Biochemist: The target is the isoprenoid biosynthesis glyoxalase ElbB from Bacteroidota: MPTKRFAVILAGAGKLDGNDLHEAVLLLAAVARHGATYQCFAPDIEQHEVVDHLTGNPMPERRSVLRESARIARGDVKPLSAFRANDFDGLLMPGGYGVAKNLCTYAFAGENCTVNAEVAAAIKEMHAQGKPIGAMCIAPIVLAKVLGHGTITLGQPSETSRDAEKMGMTLQSSGHGQVVVDKVNHLYTTPCYMLDSTIADIWDGADALITAIMA

The starting design is a 65-residue minibinder: MSEKKREKLEKLARTLMRPFRKVAREKGKEAGKEYAKEVLKRMGFGDATDEEFEELFRENPDLLN

Co-folded model of the target and the binder:
Amino acid sequence: MPTKRFAVILAGAGKLDGNDLHEAVLLLAAVARHGATYQCFAPDIEQHEVVDHLTGNPMPERRSVLRESARIARGDVKPLSAFRANDFDGLLMPGGYGVAKNLCTYAFAGENCTVNAEVAAAIKEMHAQGKPIGAMCIAPIVLAKVLGHGTITLGQPSETSRDAEKMGMTLQSSGHGQVVVDKVNHLYTTPCYMLDSTIADIWDGADALITAIMA
Amino acid sequence: MSEKKREKLEKLARTLMRPFRKVAREKGKEAGKEYAKEVLKRMGFGDATDEEFEELFRENPDLLN
């Protein structure tokens, strides 16, 4: 069997202003542990805000989502403008509040949010080719806005899950390490830190996500 | 609300406060509070009460300044 290759869309580095580092790093580890490879991408945009993670306060700094994502990818990240669906067997999106701030405007606009054009295009192209899309934590809200149909999880019922329903999705509740699979639309989602979780729970979710995608 | 939940709410509010301040400056502090409540509920505190939000703003006036 040819080695599977995943595109991973990153949103910056830090749970409050980018990707959650546990989710992003453990997702990359799960891909590697399953014998697959990956290429990280991020949009080349200014980060919505820079957050002091000790206090939660915004800092006066300005940072690039792409450059911060390089801190996760050990420098091996490409601008999302270089993404081509034909090069990949699947698309993966870790979570973090920066998904809802940088990749789309969900944090600020709810169900009326807009999604970064390059992120939306990557999702649509992979979906149109029938290729799997995996998303963790809050990231399934981006799938909801772009696709407008399918079955996903955002953990347990919440304002977020109700917003996804308004966007046209069917929501399925989930617990730690569970993956909700939409076989028709090839969507794979797991709740991660949408639940009160340990880092071990996050590993279990990432491992289960890649297991389900590669099954 | 437990002390741990209060700390998480405060930290989340601080990470999102620039738009709260913008709304408060442009449309008044009550409008800023209402917008902030909507955002905070959306981002994980949908079960917080109006009293809990009022306490948040009372104890953290800088969220709206």
């Amino acid at each position: 069997m040819p080695t599977k290759r995943f595109a991973v869309i990153l949103a910056g580095a830090g749970k409050l202003d980018g990707n959650d580092l546990h989710e992003a790093v453990l997702l990359l580890a799960a891909v590697a542990r399953h014998g697959a490879t990956y290429q990280c991408f991020a949009p080349d945009i200014e980060q919505h805000e820079v957050v002091d993670h000790l206090t939660g306060n915004p800092m006066p700094e300005r940072r690039s989502v792409l450059r911060e994502s390089a801190r996760i990818a050990r420098g091996d990240v490409k601008p999302l403008s270089a993404f081509r669906a034909n090069d990949f067997d699947g698309l993966l999106m870790p979570g973090g509040y920066g998904v809802a701030k940088n990749l789309c405007t969900y944090a600020f606009a709810g169900e009326n949010c807009t999604v970064n054009a390059e992120v939306a295009a990557a999702i649509k192209e992979m979906h149109a080719q029938g290729k799997p899309i995996g998303a963790m934590c809050i990231a399934p809200i981006v799938l909801a806005k772009v696709l407008g149909h399918g079955t996903i999880t955002l953990g347990q019922p919440s304002e977020t899950s109700r917003d996804a329903e308004k966007m046209g999705m069917t929501l399925q509740s989930s617990g730690h390490g569970q993956v909700v699979v939409d076989k028709v639309n090839h969507l794979y989602t797991t709740p991660c830190y949408m639940l009160d979780s340990t880092i071990a729970d996050i590993w279990d979710g990432a491992d289960a996500l890649i297991t389900a995608i590669m099954a | 609300m437990s002390e741990k939940k209060r700390e998480k709410l405060e930290k989340l509010a601080r990470t999102l406060m620039r738009p709260f301040r913008k709304v408060a400056r442009e449309k008044g502090k009550e409008a800023g509070k209402e917008y902030a409540k909507e955002v905070l509920k959306r981002m994980g505190f949908g079960d917080a009460t109006d009293e809990e939000f009022e306490e948040l703003f009372r104890e953290n006036p800088d969220l709206l300044n």

Where does it sit?

Structural biologist: Its first helix lies along a target loop spanning E49 to P60 and reaches the target's helical Y97, K101 and F108. Its second helix covers the patch around target Y106 and A107. All the structures and binding effects here are computed predictions, not laboratory measurements.

Biochemist: Call the best design so far the template. What does R14N/M17K do to it?

Structural biologist: In the first helix, R14 rests on target G56 and hydrogen-bonds to target N57, while M17 touches target P58. The pair is predicted to be harmless, without displacing the template. N14 bonds to the target's T55 backbone, and K17 takes over the bond to N57 while still touching P58, so the new contacts may simply balance the old.

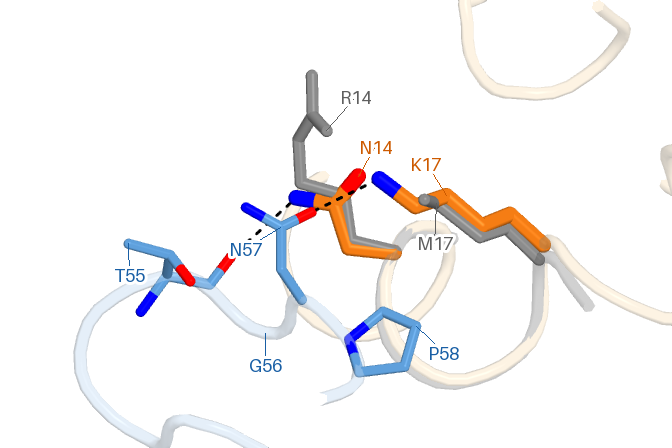
R14N/M17K beside target T55, G56, N57 and P58, with old side chains gray, new ones orange and target residues blue. In every panel, a dashed line is a polar contact in that particular model; the text counts only contacts that most of the models share.

Biochemist: What about T15N?

Structural biologist: T15 nestles against target L16, V51 and G56, and its backbone hydrogen-bonds to target G56 and K101. The variant is predicted to bind worse. Asparagine keeps the backbone bond to G56 and also bonds to K101, but loses the packing against G56. Its larger amide may fit this spot less well.

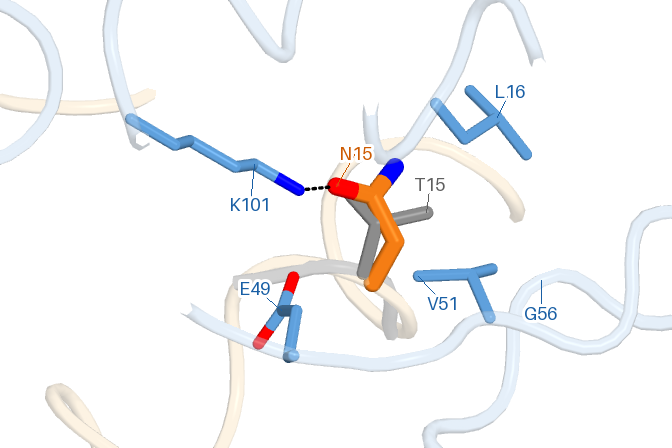
T15N among target L16, E49, V51, G56 and K101.

Biochemist: And M17I/K41Y, one substitution in each helix?

Structural biologist: M17 lies against target P58, and K41 only grazes target E159. The modelled interface deteriorates sharply. Yet I17 still touches P58 and Y41 now leans on E159, so the contacts don't explain the loss, and neither substitution can be singled out.

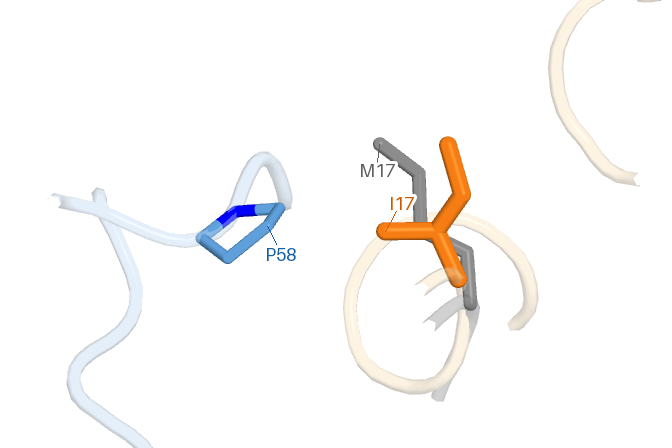
M17I next to target P58.

Biochemist: What happens with T15K/L16E?

Structural biologist: T15 sits between the target loop and target K101, and the binder's L16 contacts target K101 and F108. Together these substitutions are predicted to be very harmful. No reliable bound arrangement emerges. A long lysine may crowd position 15, or glutamate may be costly to strip of water beside an aromatic ring.

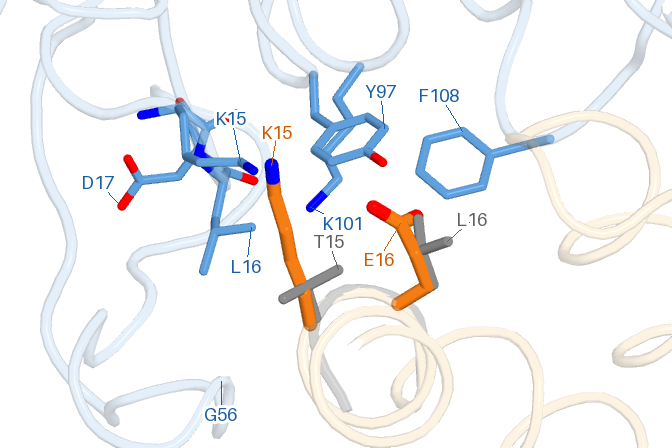
T15K/L16E laid onto the template's pose, near target L16, G56, Y97, K101 and F108.

Biochemist: How does R14S fare?

Structural biologist: R14 touches target G56 and N57, hydrogen-bonding to the latter. Serine is predicted to weaken binding. It retains only the G56 contact, and the binder's K11 loses its bond to the target's H53 backbone. Serine is probably too short to reach the loop's polar groups.

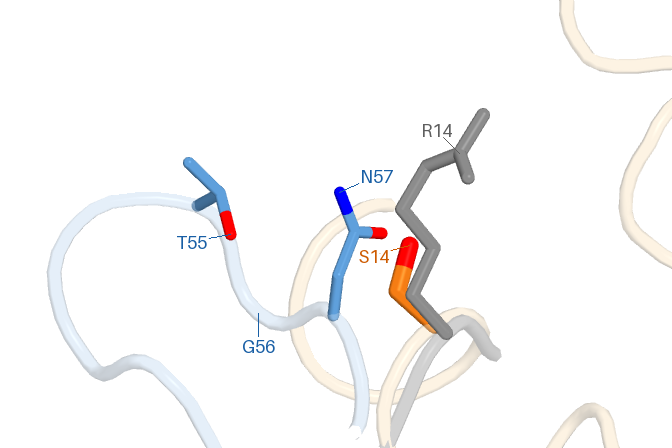
R14S beside target T55, G56 and N57.

Biochemist: Suppose the variant is L16R/M43F.

Structural biologist: Binder L16 meets target K101 and F108, while M43, in the second helix, tucks among target Y97, Y106, A107 and I138. This variant is predicted to bind far worse, and its placement is uncertain. A rigid ring may not fit where flexible methionine does, and arginine puts charge into a nonpolar contact. Either could be responsible.

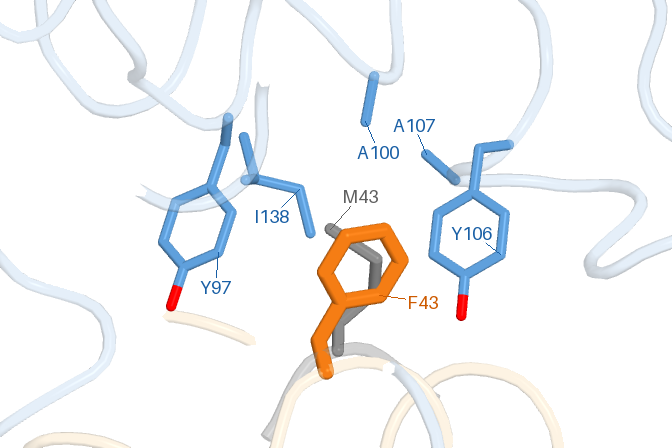
M43F among target Y97, A100, Y106, A107 and I138.

Biochemist: What about K41N alone?

Structural biologist: K41 makes just that glancing contact with target E159. The substitution is predicted to be harmful. Asparagine grazes E159 too, while binder T15 gains hydrogen bonds and loses packing on target G56, so the contacts offer no clear explanation. Lysine might supply a longer-range attraction to the glutamate.

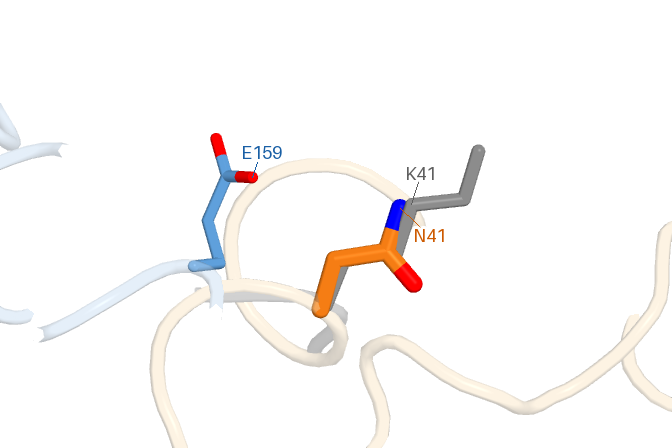
K41N near target E159.

Biochemist: And R14M/R18Y?

Structural biologist: Both arginines hydrogen-bond to the target loop, R14 to N57 and R18 to the backbone of M59. Replacing them together is predicted to weaken binding greatly. The binder has no dependable position from which to read contacts. Losing two polar anchors on one loop is a plausible cause, though their shares can't be separated.

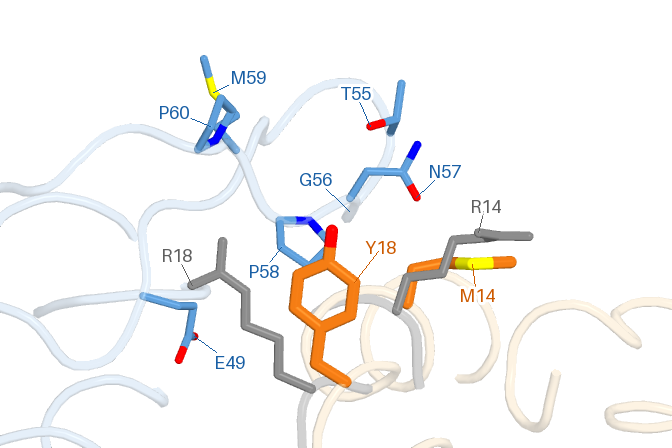
R14M/R18Y alongside target E49 and T55 through P60.

Biochemist: What comes of R14I/R42E?

Structural biologist: R14 holds target G56 and N57. R42 lies across target Y106, A107 and G110, bonding to the A107 backbone and, through its own backbone, to target T160. The modelled interface deteriorates severely, leaving no trustworthy pose. Neither isoleucine nor charged glutamate can donate a side-chain hydrogen bond as arginine does, so both helices may lose their grip.

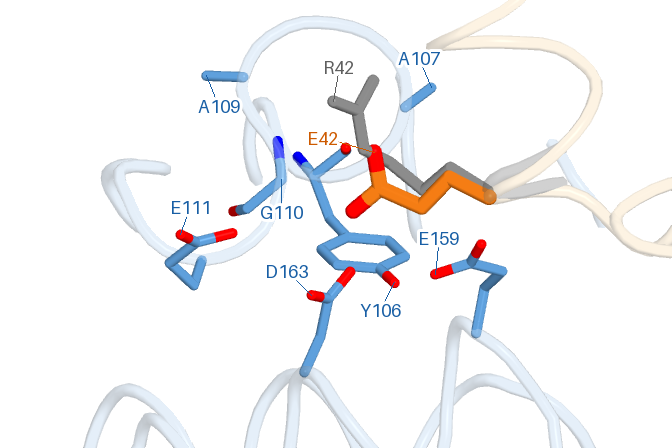
R42E laid onto the template's pose, near target Y106, A107, G110, E111, E159 and D163.

Biochemist: How about K8E/R14N?

Structural biologist: K8, in the first helix, scarcely reaches target D196, and R14 has its contacts with target G56 and N57. The pair is predicted to strengthen binding and becomes the template. E8 makes no lasting contact, while N14 bonds to both N57 and the target's T55 backbone. Binder K11 shifts its backbone partner from target H53 to L54. The compact amide seems to suit this loop, but R14N brings no net gain alongside M17K, so the credit stays with the pair.

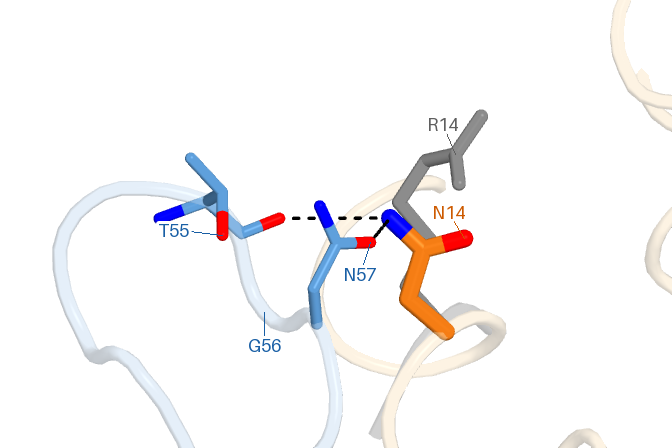
R14N beside target T55, G56 and N57.

Biochemist: On that template, what does Y35F do?

Structural biologist: Y35, in the second helix, rests against target F108 and hydrogen-bonds to its backbone. The variant is predicted to bind worse. Phenylalanine loses the bond and hardly meets F108, suggesting that the hydroxyl also holds the ring in place.

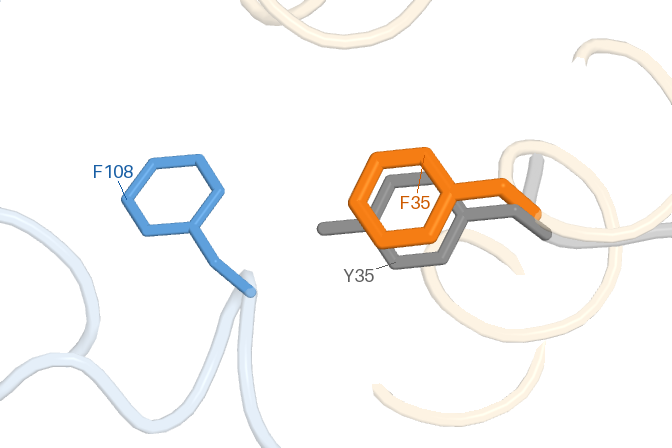
Y35F next to target F108.

Biochemist: And T15N in this background?

Structural biologist: T15 still contacts target L16, V51 and G56, with hydrogen bonds to G56 and target K101. Again the substitution is predicted to be harmful. Both bonds survive, but of the packing partners only V51 remains, which points to a problem of shape.

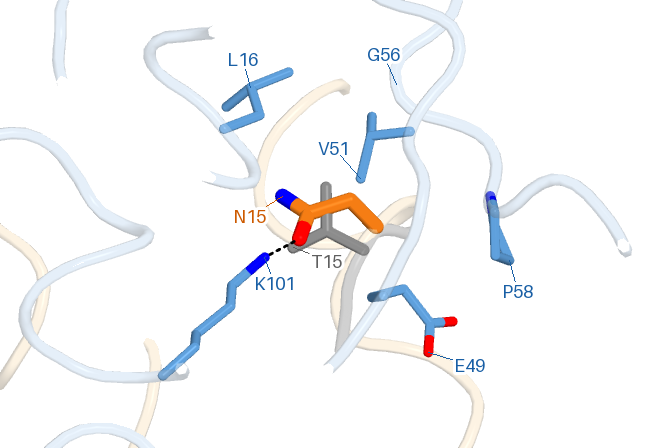
T15N with target L16, E49, V51, G56, P58 and K101.

Biochemist: What does F45Y change?

Structural biologist: F45 sits in a binder loop and just brushes target Y97. Predicted binding is essentially unchanged, so the template keeps phenylalanine. Tyrosine finds no steady partner, probably because this position is at the fringe of the interface.

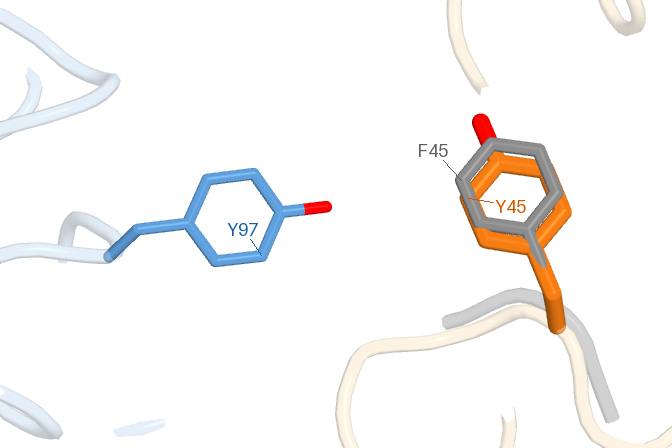
F45Y near target Y97.

Biochemist: What about L16R/Y35K?

Structural biologist: Binder L16 and Y35 both touch target F108, with L16 also meeting target K101 and Y35 bonding to the F108 backbone. The combination is predicted to be very harmful, and the binder can't be placed with confidence. Two positive charges probably make poor neighbours for that ring and lysine, though neither substitution is isolated here.

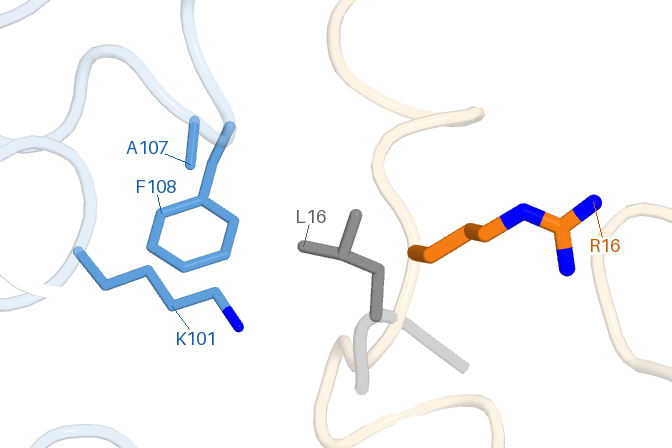
L16R beside target K101, A107 and F108.

Biochemist: And L12E?

Structural biologist: L12, in the first helix, lies against target Y97. This single substitution is predicted to weaken binding drastically. No convincing pose remains. The likely reason is that covering the tyrosine ring calls for a nonpolar side chain, whereas a carboxylate gives up water there without compensation.

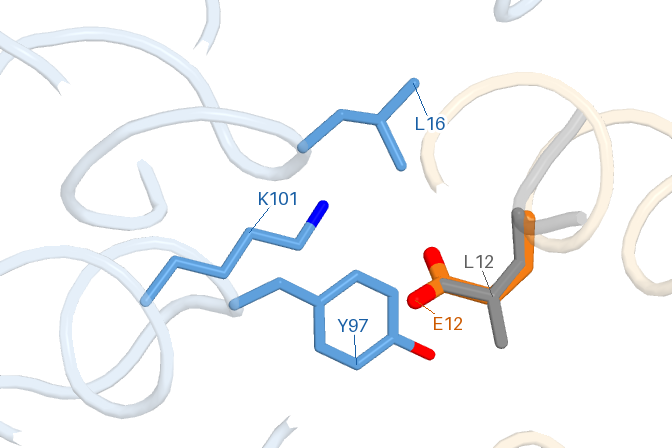
L12E near target L16, Y97 and K101.

Biochemist: How does L16F fare?

Structural biologist: The binder's leucine contacts target K101 and F108. With phenylalanine the modelled interface improves, and this variant becomes the template. The ring keeps both partners and adds target A107, while binder R42 and M43 gain packing on target A107 and Y106, respectively. A broader nonpolar side chain appears to fill the space better, consistent with the losses in the paired variants that put a charge here.

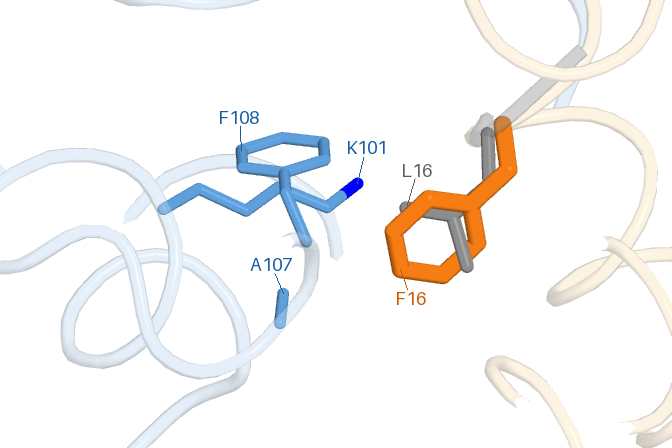
L16F beside target K101, A107 and F108.

Biochemist: What about T15S?

Structural biologist: T15 touches target L16, V51 and G56 and bonds to G56 and target K101. Serine is predicted to be helpful and joins the template. It keeps both bonds and the V51 contact, while binder K11 gains packing on G56, and binder R18 on target E49 and P58. Serine sheds the same packing as asparagine does in the K8E/R14N background, so that loss alone can't explain asparagine's result. Size fits better: a smaller residue may let the helix settle against the loop.

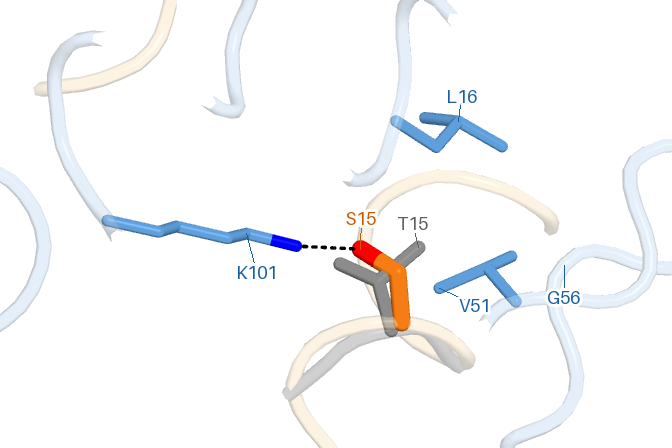
T15S among target L16, V51, G56 and K101.

Biochemist: And N14D?

Structural biologist: N14 rests on target G56 and bonds to target N57 and the T55 backbone. The variant is predicted to bind worse, so asparagine stays. Aspartate keeps the G56 contact but loses both bonds. It has nearly the same shape without the amide's hydrogen-bond donor, which is probably what the loop needs.

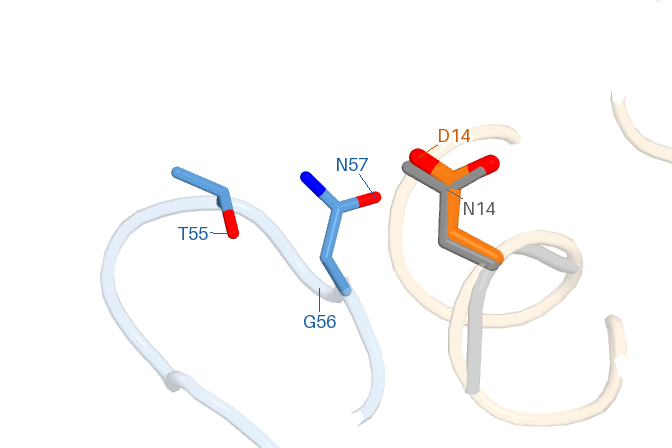
N14D beside target T55, G56 and N57.

Biochemist: Which design comes out best overall?

Structural biologist: The one carrying K8E/R14N/T15S/L16F, which has a confidently modelled interface and is predicted to bind far better than the start: MSEKKREELEKLANSFMRPFRKVAREKGKEAGKEYAKEVLKRMGFGDATDEEFEELFRENPDLLN

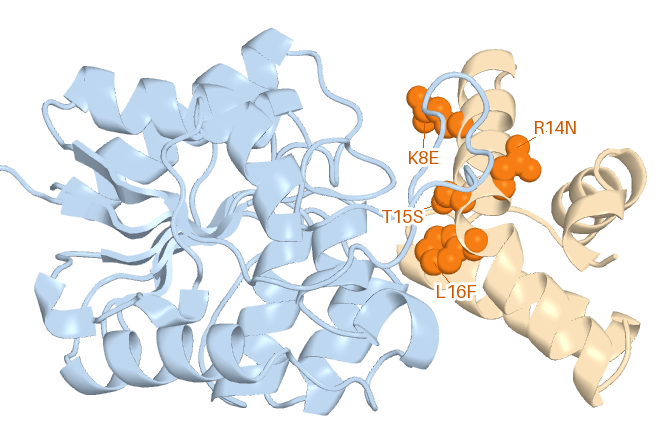
The whole final complex, with the target pale blue, the binder pale orange and the side chains of K8E/R14N/T15S/L16F as orange spheres.

Biochemist: So what does this target want from a binder?

Structural biologist: Along the target loop, the predictions favor hydrogen-bond donors and a close fit: asparagine at binder position 14 and a small serine at 15. Binder K11 and R18 bond to the loop's backbone, and the final model has salt bridges from binder R18 to target E49 and from binder K5 to target D196, though no variant isolates their value.

Around target Y97, Y106 and F108, the predictions favor nonpolar cover, with leucine at binder position 12 and phenylalanine at 16, plus a tyrosine at 35 whose hydroxyl reaches the target backbone. Binder R42 and M43 also carry this patch, although the evidence for keeping them comes from paired substitutions. Lysine is preferred at 41, for unclear reasons.

They argue against glutamate at 12, probably any charge at 16, residues larger than threonine at 15, and side chains at 14 or 35 that give up their hydrogen bonds.